The target is a Fido domain-containing protein from Nitrosopumilales.

Target sequence: MIMSFFDGVLTPMDIIVVNRQFCEQLDEPYGLDDPEKLQEIVNEINSYNHLDDKEKAIQKACCLMAGLVFDQPFKNGNKRTSVAISLLLMRIHNYDIKGYKQEEKQKIFYELLENTMMKMEGDKTIRTDIEKFLRENITTI

Starting nanobody, numbered sequentially rather than by an antibody scheme: QVQLVESGGGLVQAEGSLRLSCLVSGDISSKYVLGWYRQAPGKQREFVARINSEDGTDYADSVRGRFTISKDNSKKTLYLQMGSLQPEDTAVYYCRLRGDSSYWGQGTQVTVSS

A model of the two together, with the target as the first chain:
């Protein structure tokens, strides 16, 4: 459980625990190479707590996916961690990604994340491409 | 299991030049980003330059026009040509690979004397 019933504040440890579990499941070495970057990502995610639930779901998920995939603060599992926690954050706010369990939708989504990794510093499409995908596919639980 | 080994650091006079190398060993994905980062004593590690698997490049504003990143795929080597060096460029320079996983080298010291 990343967040408690009364806790709207994400911490780096919430993300670390999930990443470590993914690494253990696949016998991959765990490592947090850039803890300061992870803290920056968490601070930005929490800065969206004043928004309504739909915008919280979109902005928090977008921030996490972009941050973990582009900046890769962990040694392994950055993409898997970004997806898993983003979905949980959206679901805490009563939203989901329409059709996410379908193989075709997952392929499109993961290709988007790989392309995000390849972008240059300061490219606004790092965020706007992810946000567009989320807005086009967001649905209520 | 990827290893990154930096070399080419050293002591150089201000306005001088150095070329850093980073040898990449092991199997890497077809989509990747190679980059240089640096860390001066007491400061956070900062981005310097990067080149992706499609040869797109990017630079920090502080080094743009003075440093050139390049790679040689046949030698599995990343380069950083540093020119017009200033004392503020003094740092440990790290090679980084981003792909399926993230890897860092051990770093090479660059010291620029005035």

All structures and binding effects described here are model predictions, and experiments might show something different.

The first step changes binder threonine 57 to serine, aspartate 58 to tryptophan and serine 102 to methionine, and ranks lower than the starting design, which remains the baseline. Originally, Asp58 in CDR2 lies against target Met120 and Glu121 and hydrogen-bonds to the latter's backbone, while Thr57 only grazes Met120. Ser102 in CDR3 pairs backbone to backbone with target Lys75. The variant cannot be placed reliably on the target. Added bulk may be responsible, but no single edit can be blamed.

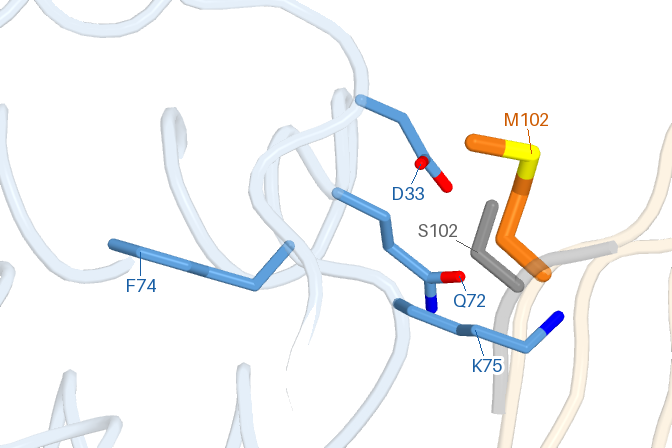
Serine 102 to methionine, with the old side chain in gray, the new one in orange, and target Asp33, Gln72, Phe74 and Lys75 in blue. Throughout, dashed lines are the polar contacts of just the one model drawn; a bond that most other predictions lack is treated as absent in the text.

Changing tyrosine 103 to phenylalanine in CDR3 leaves the ranking essentially unchanged. The ring, now without its hydroxyl, rests against target Lys75, which it previously only brushed. Elsewhere, binder Val33 gains contact with target Met118, while binder Gln44 loses its hydrogen bond to target Glu36. The hydroxyl appears dispensable, but the edit is not kept.

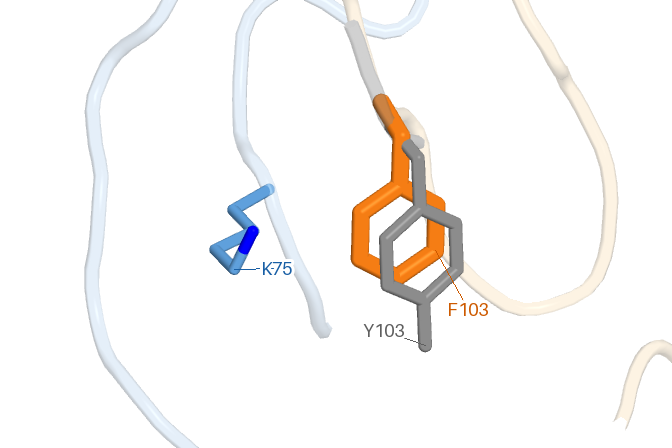
Tyrosine 103 to phenylalanine, beside target Lys75.

The next step combines threonine 57 to serine, aspartate 58 to asparagine and arginine 98 to glutamine, and is predicted to bind far more tightly. Ser57 still skims target Met120, and Asn58 retains the aspartate's contacts. In CDR3, Gln98, like the arginine, hydrogen-bonds to the backbone of target Phe70 and lies against target Gln72. Binder Arg50 trades contact with target Met120 for a hydrogen bond to the backbone of target Met117. Neutral amides may make the same contacts at a lower cost of shedding water, and Asn58 removes a negative charge beside target Glu121. The contributions are not separated, and all three edits enter the baseline.

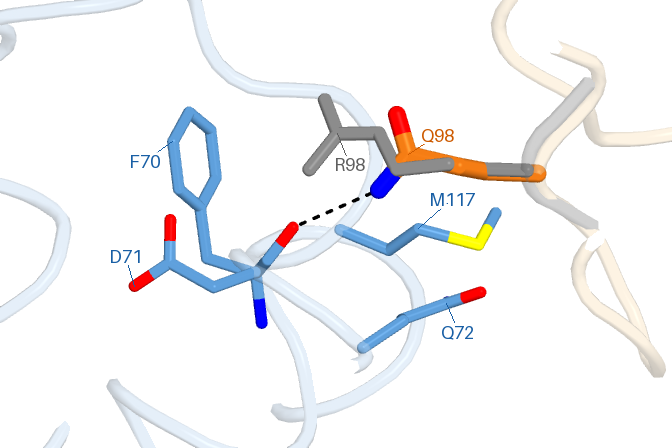
Arginine 98 to glutamine, with target Phe70, Asp71, Gln72 and Met117.

Serine 57 to threonine, asparagine 58 to aspartate and aspartate 100 to arginine are together strongly disfavored by the calculation. Asp58 keeps the asparagine's contacts but brings a like charge close to target Glu121, which loses its salt bridge with binder Arg50 and its contact with binder Phe47. Binder Arg96 also loses its bond to the backbone of target Asp71. Position 100 stays peripheral, brushing target Lys79 instead of Asn76 and Gly77. Repulsion at Glu121 is a plausible contributor, though not isolated here, and the baseline stands.

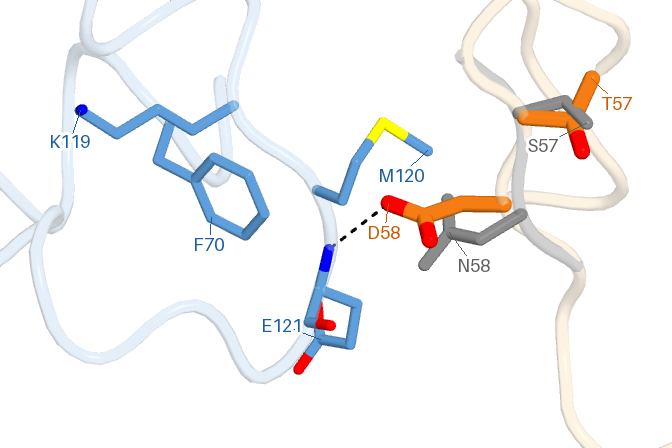
Asparagine 58 to aspartate and serine 57 to threonine near target Phe70, Lys119, Met120 and Glu121, with the old binder laid onto the new pose.

A variant with lysine 31 to arginine, tyrosine 32 to tryptophan and arginine 96 to asparagine ranks far lower and is dropped. In the baseline's CDR1, Lys31 rests on the target helix at Glu114 and Met118, and Tyr32 lightly touches target Met117 and Met118. Arg96 in CDR3 hydrogen-bonds to the backbone of target Asp71 and Gln72. No dependable binding arrangement emerges for the variant, which could reflect a bulkier CDR1, the shorter reach of asparagine, or both.

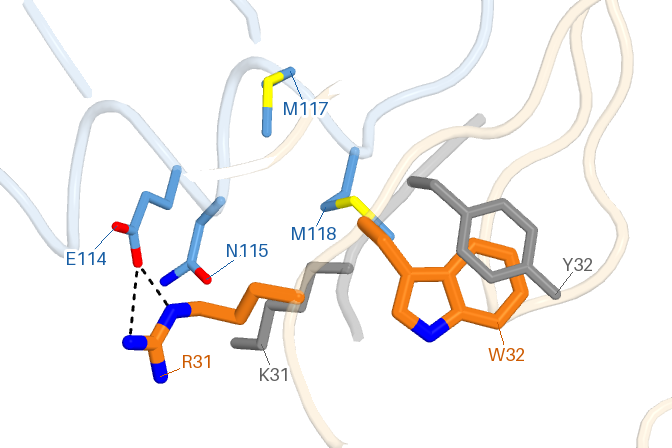
Lysine 31 to arginine and tyrosine 32 to tryptophan, with target Glu114, Asn115, Met117 and Met118.

Editing arginine 50 to methionine in CDR2 is expected to reduce affinity greatly. The arginine lies against target Phe70, donates a hydrogen bond to the backbone of target Met117 and forms the salt bridge with target Glu121. Methionine offers only packing, against target Met120 and Glu121, and binder Asn58 no longer packs against that glutamate. A long nonpolar side chain apparently cannot replace the charged, hydrogen-bonding tip, so Arg50 stays.

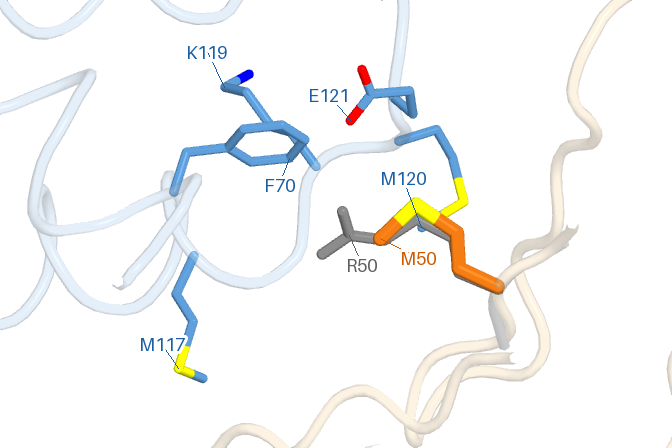
Arginine 50 to methionine, among target Phe70, Met117, Lys119, Met120 and Glu121.

With arginine 96 to isoleucine, the design is far inferior by the score. Isoleucine has no side-chain donor for the backbone of target Asp71 and Gln72, and finds no lasting contact. The binder shifts, losing the hydrogen bonds from its Gln44 to target Glu36 and from its Arg50 to target Met117. New packing of binder Val33 against target Met117 and Met118 evidently does not compensate, and the baseline is retained.

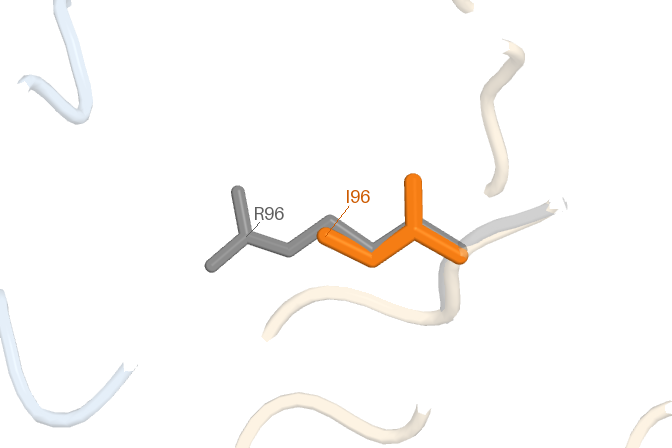
Arginine 96 to isoleucine, with the old binder laid onto the new pose and no target residue close enough to draw.

The step from tyrosine 32 to glycine is predicted to bind much more weakly and is discarded. Although the tyrosine only skirts target Met117 and Met118, its removal leaves the binder without a well-defined placement. Such light contacts do not explain the loss. The ring may support the shape of CDR1, whereas glycine would leave a gap and loosen the backbone.

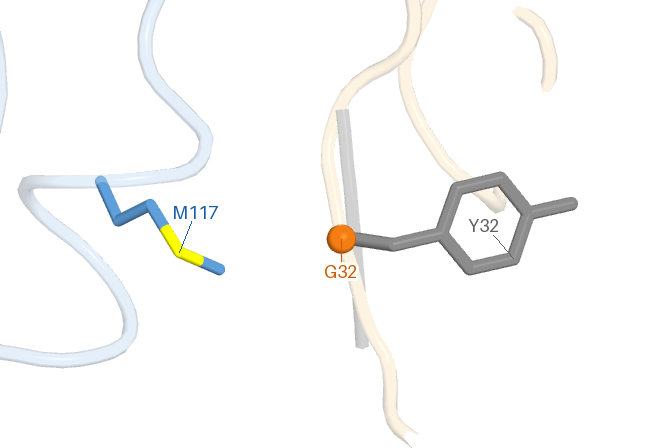
Tyrosine 32 to glycine near target Met117, with the variant laid onto the earlier design's pose.

Combining tyrosine 32 to isoleucine, serine 57 to isoleucine and serine 101 to glutamine gives a design that ranks much lower. Both isoleucines remain marginal, Ile32 at target Met118 and Ile57 at target Met120. In CDR3, Ser101 hydrogen-bonds to target Asn76, whereas the longer glutamine leans on that residue and bonds to target Glu28 instead. Binder Tyr103 loses its packing against target Lys75. Either this rearrangement or the missing Tyr32 ring could matter, and none of the edits is kept.

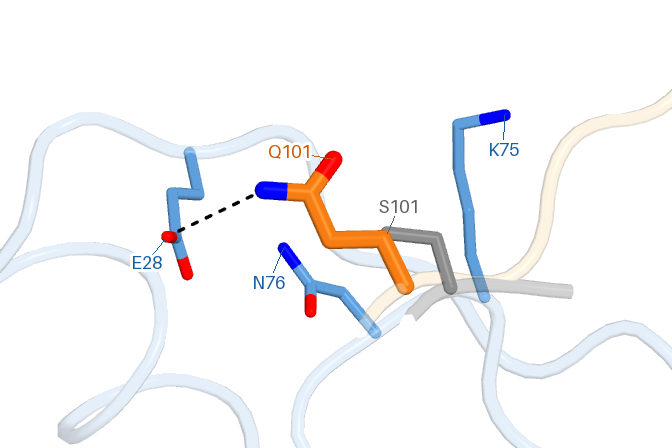
Serine 101 to glutamine, with target Glu28, Lys75 and Asn76.

Arginine 50 to glutamate is heavily disfavored by the calculation, leaving the baseline as it is. No credible docked position is found. The edit removes the donor to the backbone of target Met117 and puts a negative charge where target Glu121 had a positive partner. Together with the methionine result, this suggests that the site needs arginine's polar interactions.

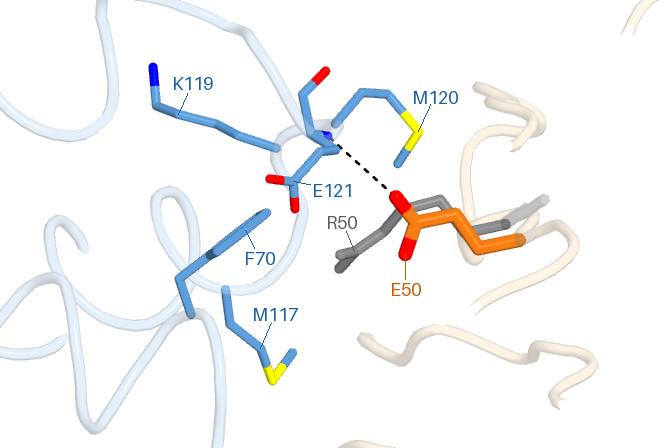
Arginine 50 to glutamate, with target Phe70, Met117, Lys119, Met120 and Glu121.

In CDR1, serine 29 to aspartate is expected to enhance affinity, and it joins the baseline. Neither side chain makes persistent contact with the target. The differences lie elsewhere, as binder Val33 settles against target Met118 and binder Arg50 adds a hydrogen bond to the backbone of target Lys119. An indirect effect on the loop is possible, but the contacts do not reveal the cause.

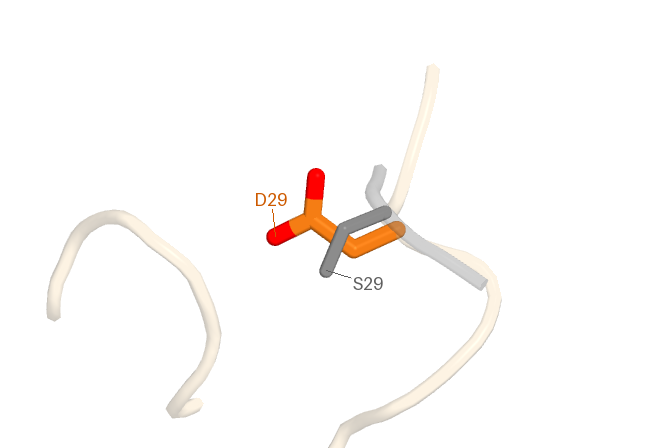
Serine 29 to aspartate, with no target residue near enough to be shown.

Made alone, arginine 96 to asparagine ranks far below the new baseline and is not adopted. Asparagine can donate hydrogen bonds but seems too short to reach the backbone of target Asp71 and Gln72. The binder moves, and its Arg50 loses the backbone bonds to target Met117 and Lys119. Binder Lys31 gains a salt bridge with target Glu111, but binder Arg45 approaches the like charge of target Lys75.

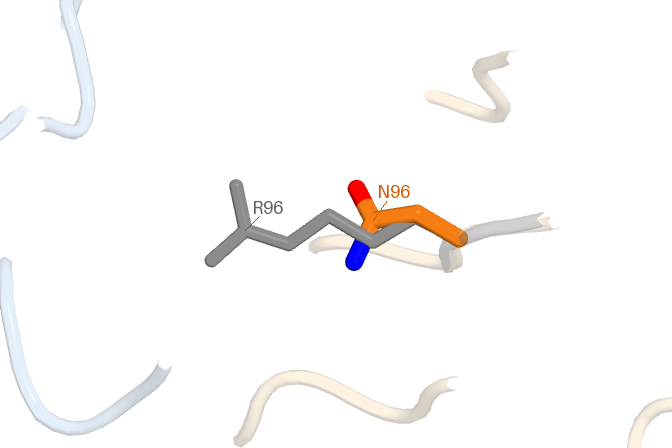
Arginine 96 to asparagine, with the old binder superimposed on the new pose and no target residue within drawing range.

Another step changes serine 53 to histidine, glutamate 54 to aspartate and asparagine 58 to aspartate, all in CDR2, and predicted binding is much weaker. His53 makes fuller contact with target Met118 than the serine did, but the shortened Asp54 and binder Asn52 both stop packing there. Asp58 retains its contact with target Met120 and its backbone bond to target Glu121, yet no longer lies against the glutamate. Poorer coverage of Met118 and the restored negative charge may both contribute. The baseline is unchanged.

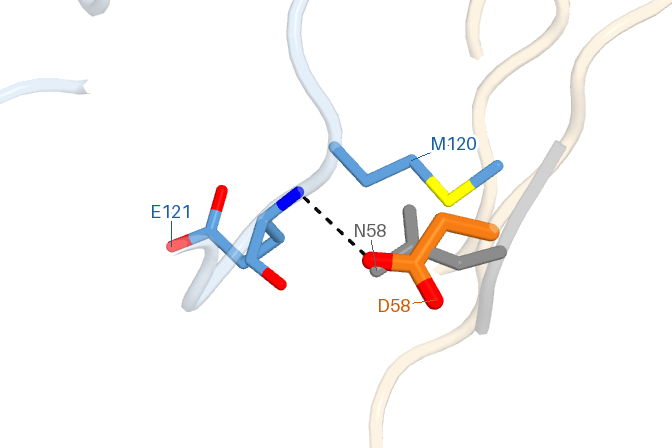
Asparagine 58 to aspartate, beside target Met120 and Glu121.

Arginine 96 to histidine is far inferior by the score and is set aside. The ring merely grazes target Gln72 and Lys75, without the arginine's backbone hydrogen bonds. The disturbance extends to CDR2, where target Glu121 loses both its salt bridge with binder Arg50 and its backbone bond with binder Asn58. Histidine, shorter and mostly neutral, appears unable to anchor the binder as arginine does.

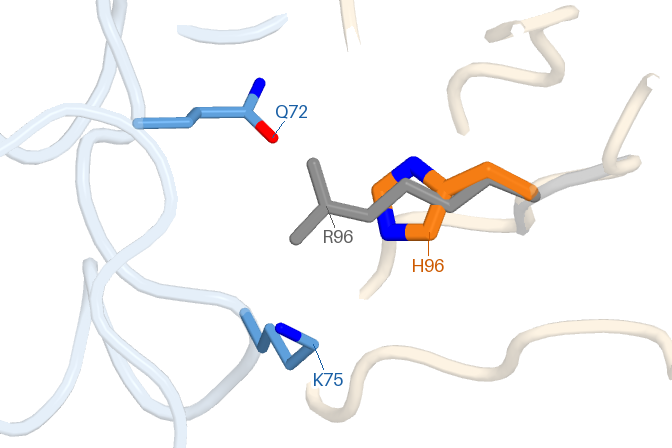
Arginine 96 to histidine near target Gln72 and Lys75, with the old binder laid onto the new pose.

Glycine 56 to serine in CDR2 is favored by the calculation and is carried into the baseline. Glycine scarcely reaches target Met120, whereas serine sits against it, and binder Arg50 regains contact with the same methionine. The small side chain probably fills spare room beside this target loop without crowding the neighboring hydrogen bonds.

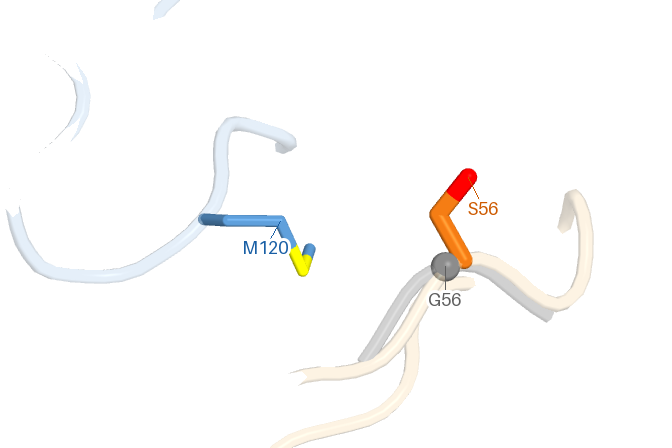
Glycine 56 to serine, beside target Met120.

Changing arginine 96 to serine is expected to reduce affinity sharply, so the arginine remains. Serine holds no stable contact with the target. Binder Arg50 loses its backbone bonds to target Met117 and Lys119, and binder Lys31 leaves target Glu114. Added packing, including that of binder Gln44 and Arg45 against target Pro35 and Asp33, does not make up the difference. As with isoleucine, asparagine and histidine, losing this anchor seems to unsettle contacts across the interface.

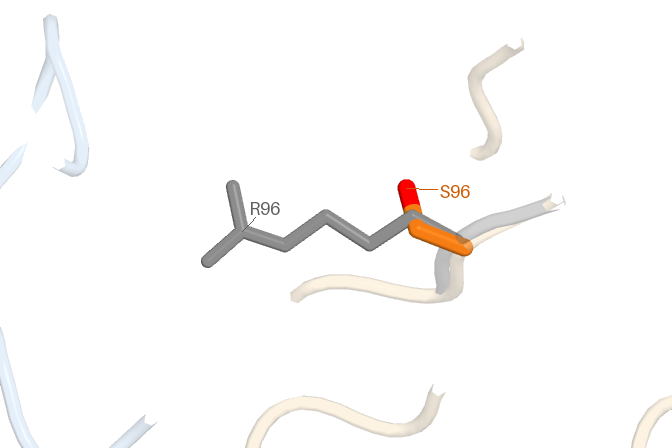
Arginine 96 to serine, with the old binder overlaid on the new pose and no target residue close enough to appear.

The best design carries serine 29 to aspartate, glycine 56 to serine, threonine 57 to serine, aspartate 58 to asparagine and arginine 98 to glutamine. It ranks far higher than the start, and its interface is predicted with confidence.

Final sequence: QVQLVESGGGLVQAEGSLRLSCLVSGDIDSKYVLGWYRQAPGKQREFVARINSEDSSNYADSVRGRFTISKDNSKKTLYLQMGSLQPEDTAVYYCRLQGDSSYWGQGTQVTVSS

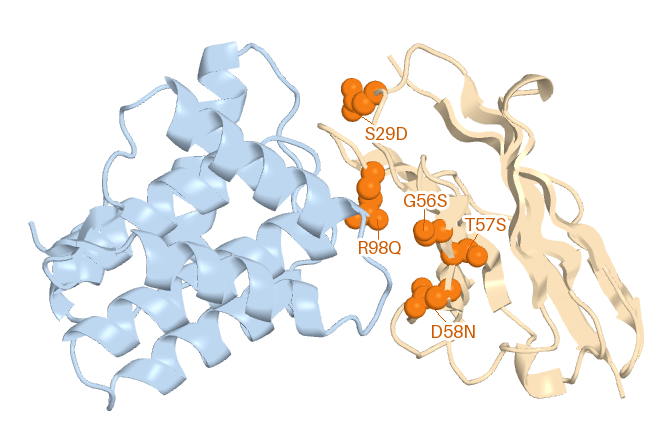
The whole final complex, with the target in pale blue, the binder in pale orange and the side chains that differ from the start as orange spheres.

For this target, the predictions favor a binder anchored by two arginines. Arg96 supplies long-reaching hydrogen-bond donors to the backbone of target Asp71 and Gln72. Arg50 bonds to the backbone of target Met117 and Lys119, pairs with Glu121, and lies against Phe70 and Met120. Around them, binder Lys31, Val33, Asn52 and Glu54 cover target Met118, while binder Asn52, Ser56 and Asn58 cover target Met120, with serine preferred to glycine at 56. Binder Ser101 and Ser102 add hydrogen bonds to target Asn76 and Lys75. Neutral amides at binder positions 58 and 98 are favored as a set with Ser57, and Asp29 helps without steady contact.

The predictions argue against replacing either arginine or removing the Tyr32 side chain. Less certainly, since the evidence comes from combined edits, they also disfavor an acidic or very bulky residue at binder position 58. Extra nonpolar contact elsewhere is not expected to repay the loss of either arginine's polar interactions.